# Side-chain changes in a minibinder against a DUF370 protein

The target is a DUF370 domain-containing protein from Clostridia.

Target sequence: MDLLHIGGDAMVDIGEVIAIVSRDTAMRSRDTRRAIDAAIGSGRIRSISDAPEKSYVLMERNGALTVWSSPIAAETLLKRAAGRVCALNE

Starting minibinder sequence: NLLLSGVLRGSFRTPEGDTVDFVAIRDPETRGWEAQINVRIADSPDGRQPNLNITLTSEEIEKAAEAGSDEEVIAAIARQIDRMLRHVDLRPQ

Co-folded model of the target and the binder:
Amino acid sequence: MDLLHIGGDAMVDIGEVIAIVSRDTAMRSRDTRRAIDAAIGSGRIRSISDAPEKSYVLMERNGALTVWSSPIAAETLLKRAAGRVCALNE
Amino acid sequence: NLLLSGVLRGSFRTPEGDTVDFVAIRDPETRGWEAQINVRIADSPDGRQPNLNITLTSEEIEKAAEAGSDEEVIAAIARQIDRMLRHVDLRPQ
């Protein structure tokens, strides 16, 4: 089981992640924002902190959707998910 | 350095009769699949065609990409999109 850190103390099973959506992308696309809002309404929304969210992490387990609001940029989360956290310790 | 074409296209039909078309591009920096998804809703009173922009990632997609088969990646992406769309209702309400 590979864990993905999505902010604060939250670690999630990377195998359950199905999509990561940048907040900026959702703001620029009405239909994308509507889809995120619908997922929140039909699934479970979880917030990591009071900080402004930068991304939404969509997760599915046993047919149930969970949406995380993360203060970490979508690009950063995607790099973590791909196992591309720099080993060079920059 | 696995990805064969860089841009993958697919289409599938839902049980409700909607047509879902997508174009997915692998972001070389993040390795995520940036997808533009167009949904042509059957029987839409105003012909509404939602267009979504999302980035997809999953173990299923990554396994297909490791196999080097564009068809398997397209199928994995299509299943991921279908799975996501089952949780959202883009029909008017």

All structures and binding effects described here come from computation, not experiment.

## 1. Pro92 to Ala

Mutating the binder's Pro92 to Ala leaves predicted binding unchanged. Neither residue makes a lasting target contact from this spot near the C-terminus. The starting design remains the reference, the best design so far.

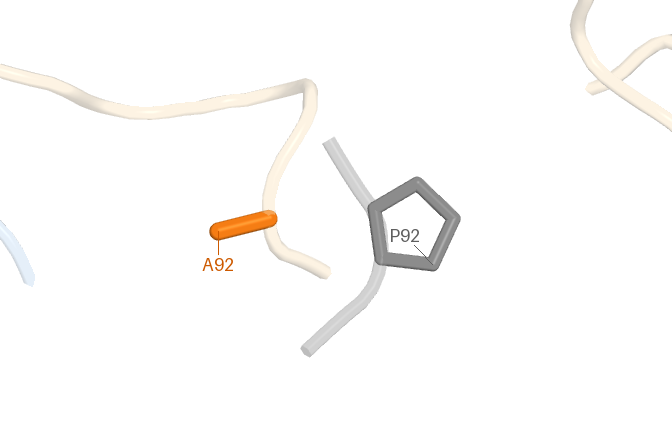
Pro92 to Ala, with the old side chain in gray and the new in orange; target residues, blue in these close-ups, are too distant to appear. The close-ups each come from a single predicted structure, whose polar contacts are dashed; only those that persist from model to model count as bonds in the text.

## 2. Gln93 to Asn

Predicted binding is also unchanged when Gln93 becomes Asn. The binder's last residue has no steady hold on the target with either amide, and Gln stays.

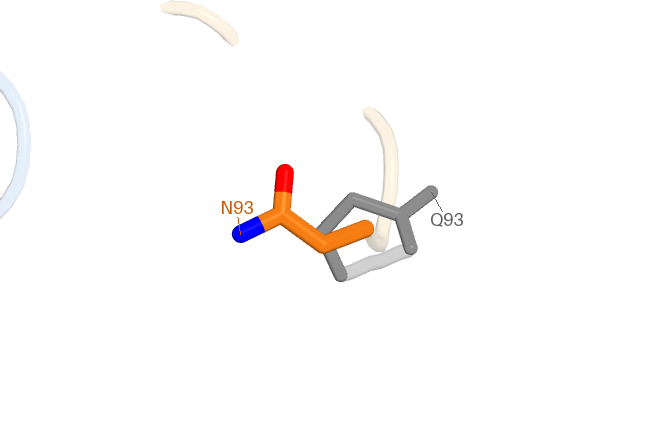
Gln93 to Asn, with no target residue near enough to draw.

## 3. Arg31 to Lys

Replacing Arg31 with Lys has no appreciable effect on predicted binding. Both long, positive side chains rest against target Ala82 from a binder loop. Binder Asn53 gains contact with target Thr25, without evident benefit, and Arg is retained.

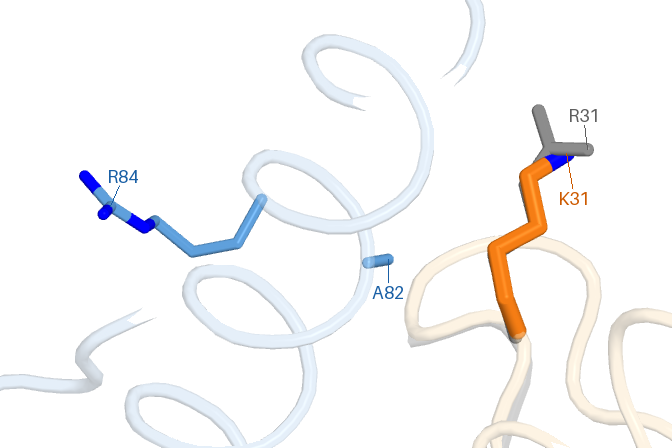
Arg31 to Lys, beside target Ala82 and Arg84.

## 4. Asn51 to Asp

With Asp in place of Asn51, predicted binding is unchanged. This position in the binder's fourth strand hydrogen-bonds to target Asp31 through its backbone, which either residue can do. The reference keeps Asn.

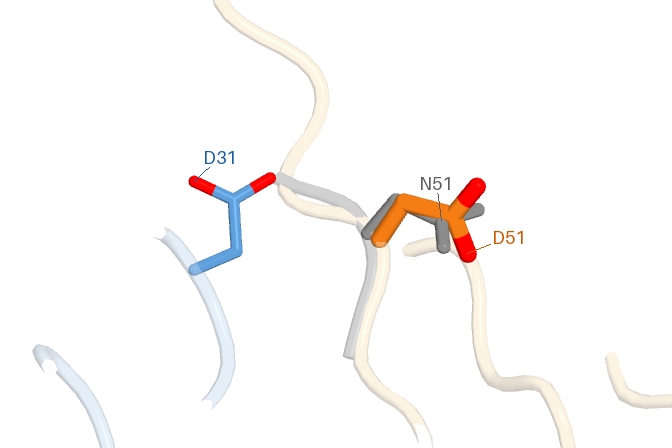
Asn51 to Asp, beside target Asp31.

## 5. Met84 to Phe

The mutation of Met84 to Phe is predicted to stabilize the complex. From the binder's second helix, Met only grazes target Ile18 and Leu58, whereas Phe sits firmly against Leu58. The broad, rigid ring probably fills this hydrophobic space better. Binder Asn53 again meets target Thr25, but that contact did not help earlier variants. This variant becomes the reference.

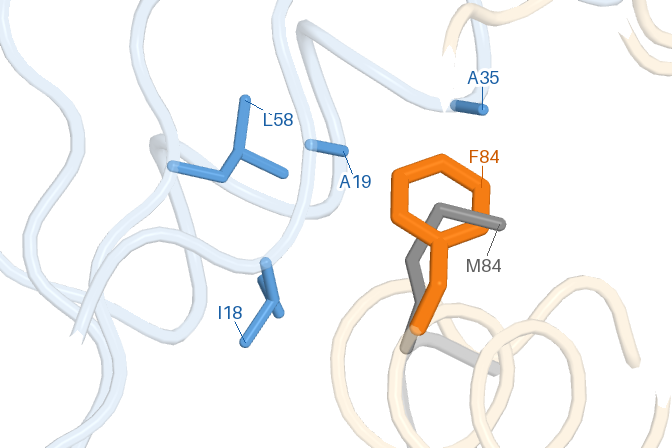
Met84 to Phe, among target Ile18, Ala19, Ala35 and Leu58.

## 6. Leu52 to Asn

Changing Leu52 to Asn is predicted to destabilize the complex. Leu, in the fourth strand, lies against Asp31 and Ala35 of a target helix; Asn only brushes these residues and Thr32. The loss of nonpolar packing is the likely cost, and a new salt bridge from binder Arg48 to target Asp31 does not offset it. Leu stays.

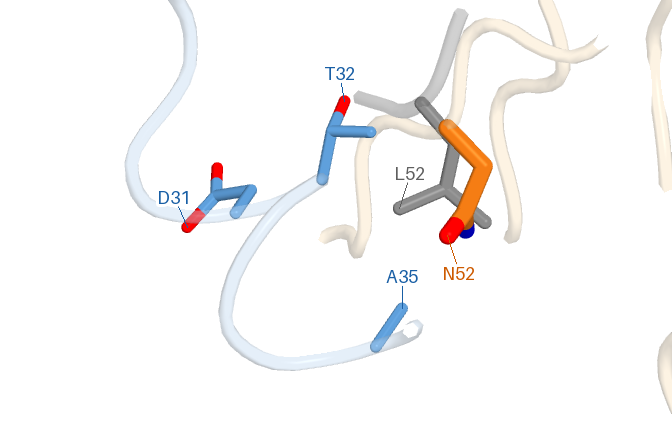
Leu52 to Asn, facing target Asp31, Thr32 and Ala35.

## 7. Glu29 to Gln

Substituting Gln for Glu29 leaves predicted binding unchanged. In this binder loop, Glu skims target Lys79, and Gln skims both Lys79 and Glu75. Removing the charge appears to matter little, and the mutation is dropped.

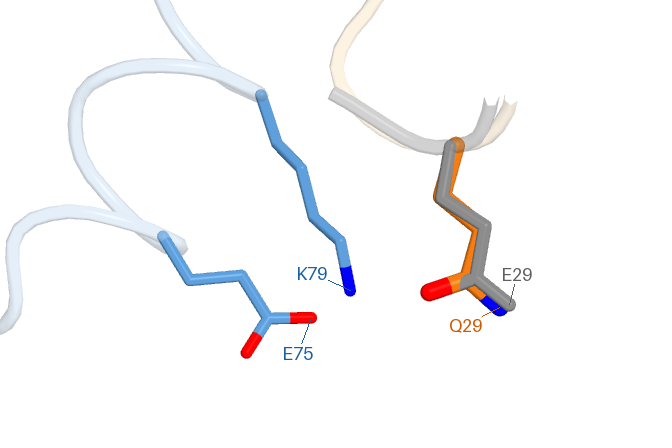
Glu29 to Gln, near target Glu75 and Lys79.

## 8. Arg48 to Met

Arg48 to Met makes no clear difference to predicted binding. The loop's Arg lies near the similarly charged target Arg34, which Met touches only lightly. Relieving that possible repulsion brings no gain, so Arg remains.

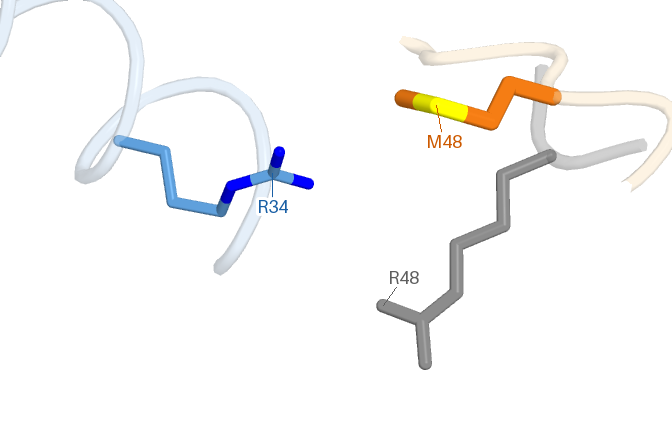
Arg48 to Met, near target Arg34.

## 9. Asp89 to Asn

Predicted binding is unchanged by mutating Asp89 to Asn. This loop residue loses a marginal contact with target Ala38, which apparently contributes little. The reference stands.

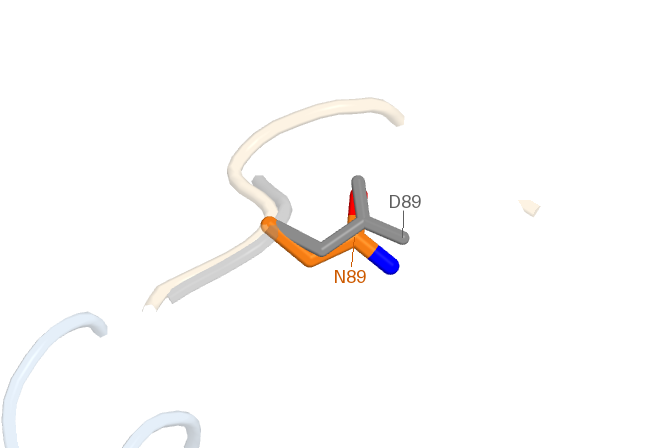
Asp89 to Asn, with no target residue close enough to show.

## 10. Gln49 to Met

When Gln49 becomes Met, predicted binding stays about the same. Both side chains only graze target Asp31 from their loop. The salt bridge between binder Arg48 and target Asp31 reappears without improving the variant, and Gln is kept.

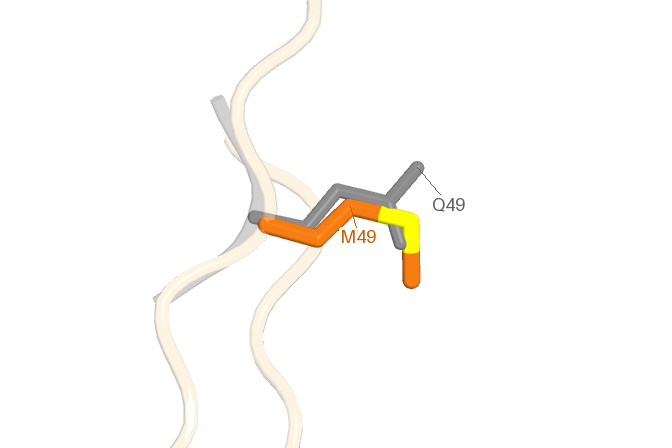
Gln49 to Met, with no target residue within drawing range.

## 11. Glu29 to Gly

Replacing Glu29 with Gly improves predicted binding. Gly stays in light contact with target Lys79 and now also brushes Ala82. Meanwhile, binder Arg31 gains contact with target Ala81, and binder Arg48 pairs with target Asp31.

Because Gln made no difference here, charge removal alone is an unlikely explanation. Gly's small size and backbone freedom may let the loop settle more closely onto the target. The variant is adopted as the reference.

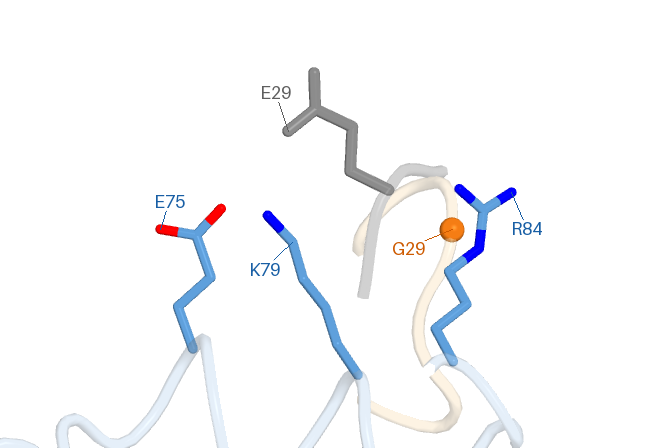
Glu29 to Gly, with target Glu75, Lys79 and Arg84.

## 12. Val88 to Ser

Predicted binding is reduced when Val88 is mutated to Ser. From the loop after the second helix, Val covers target Ala35, Ala38 and Ala39, while Ser reaches only Ala35. Binder Arg83 and His87 also lose packing against target Glu60, although binder Phe84 and Thr57 gain contacts. A polar hydroxyl probably suits this alanine-rich surface poorly, and Val is retained.

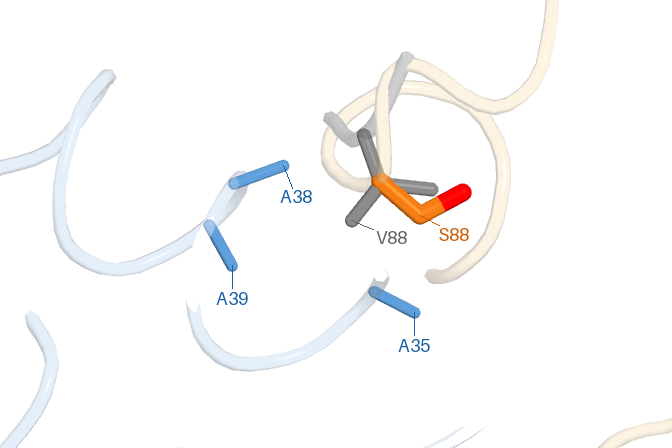
Val88 to Ser, against target Ala35, Ala38 and Ala39.

## 13. Arg48 to Asn

The mutation of Arg48 to Asn leaves predicted binding unchanged. Asn makes no steady contact, giving up both the salt bridge to target Asp31 and the unfavorable approach to target Arg34. These effects may cancel, or both may be weak. The reference keeps Arg.

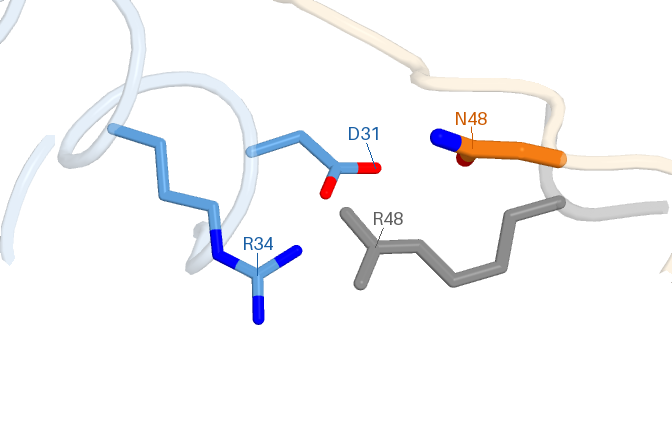
Arg48 to Asn, near target Asp31 and Arg34.

## 14. Gly32 to Phe

Introducing Phe at Gly32 is predicted to stabilize the complex greatly. Gly makes only glancing contact with target Leu78, but the ring extends from the binder loop onto Ile20, Leu78 and Ala81.

Its neighbors adjust: binder Thr30 trades target Lys79 for Ala82, and binder Arg31 loses its packing against Ala81 and Ala82. Burying the hydrophobic patch probably far outweighs these losses. This variant becomes the reference.

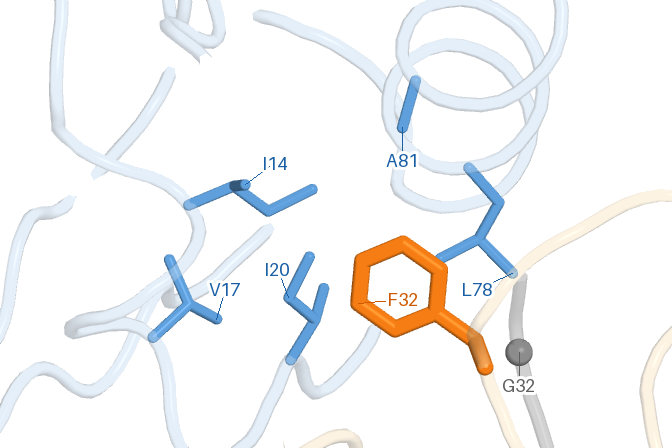
Gly32 to Phe, among target Ile14, Val17, Ile20, Leu78 and Ala81.

## 15. Asn53 to Glu

With Glu replacing Asn53, predicted binding is improved. This fourth-strand position keeps its contact with target Thr25 and its backbone hydrogen bond to Thr32, and adds a salt bridge to target Arg28. The longer, negative side chain thus seems to gain a partner at no cost to existing contacts. Glu joins the reference.

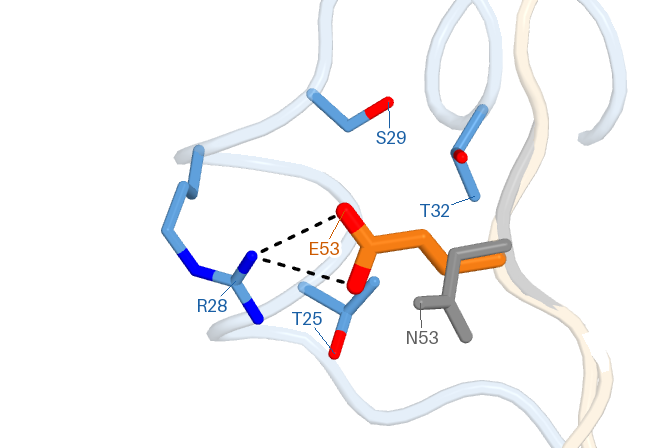
Asn53 to Glu, with target Thr25, Arg28, Ser29 and Thr32.

## 16. Val88 to Ala

Shortening Val88 to Ala leaves predicted binding unchanged. Like Ser, Ala keeps target Ala35 but loses Ala38 and Ala39; binder Leu90 also gains contact with target Arg34. Lost bulk alone therefore seems not to explain the Ser result. Polarity may matter more, although the two variants were made in different references. Val stays.

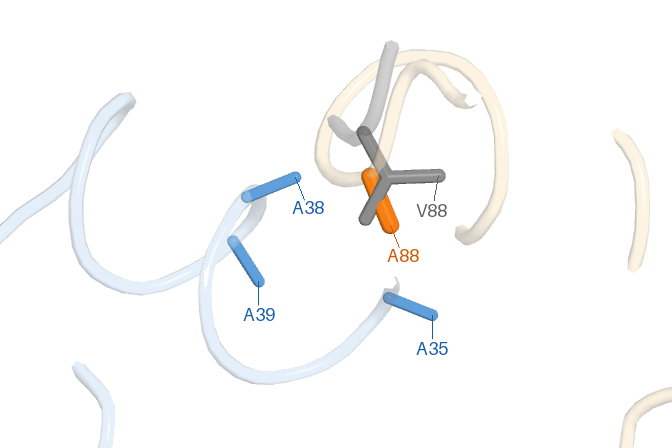
Val88 to Ala, against target Ala35, Ala38 and Ala39.

## The resulting design

The best design carries Glu29 to Gly, Gly32 to Phe, Asn53 to Glu and Met84 to Phe. Its predicted binding is greatly improved over the start, and its interface is modelled with confidence.

Final sequence: NLLLSGVLRGSFRTPEGDTVDFVAIRDPGTRFWEAQINVRIADSPDGRQPNLEITLTSEEIEKAAEAGSDEEVIAAIARQIDRFLRHVDLRPQ

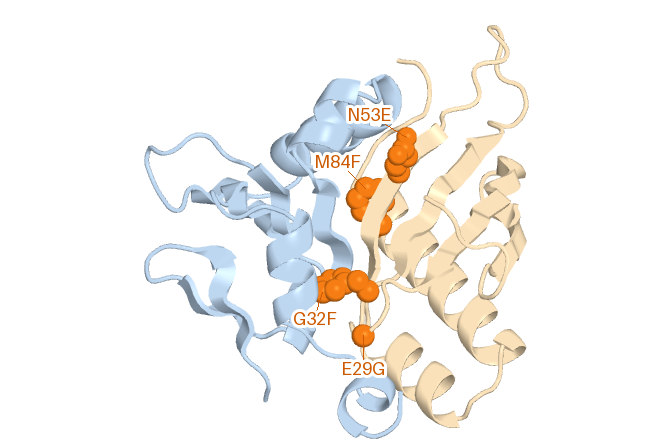
The final complex, with the target in pale blue, the binder in pale orange and the mutated side chains as orange spheres.

## What this target wants from a binder

The predictions favor hydrophobic coverage above all: Phe at binder position 32 over target Ile20, Leu78 and Ala81, Phe at 84 against target Leu58, and Leu at 52 along target Asp31 and Ala35. They also favor a small nonpolar residue at 88, Gly at 29, and Glu at 53 to pair with target Arg28.

Other modelled contacts were not tested by mutation. Binder Thr55 and Thr57 form backbone hydrogen bonds with target Ile20 and Ile18, binder Arg83 and His87 engage target Glu60, and binder Glu59 and Glu66 form salt bridges with target Arg84.

The predictions argue against small polar side chains at binder positions 52 and 88. They show little to gain from the substitutions tried at 31, 48, 49 and 51 or in the tail at 89, 92 and 93.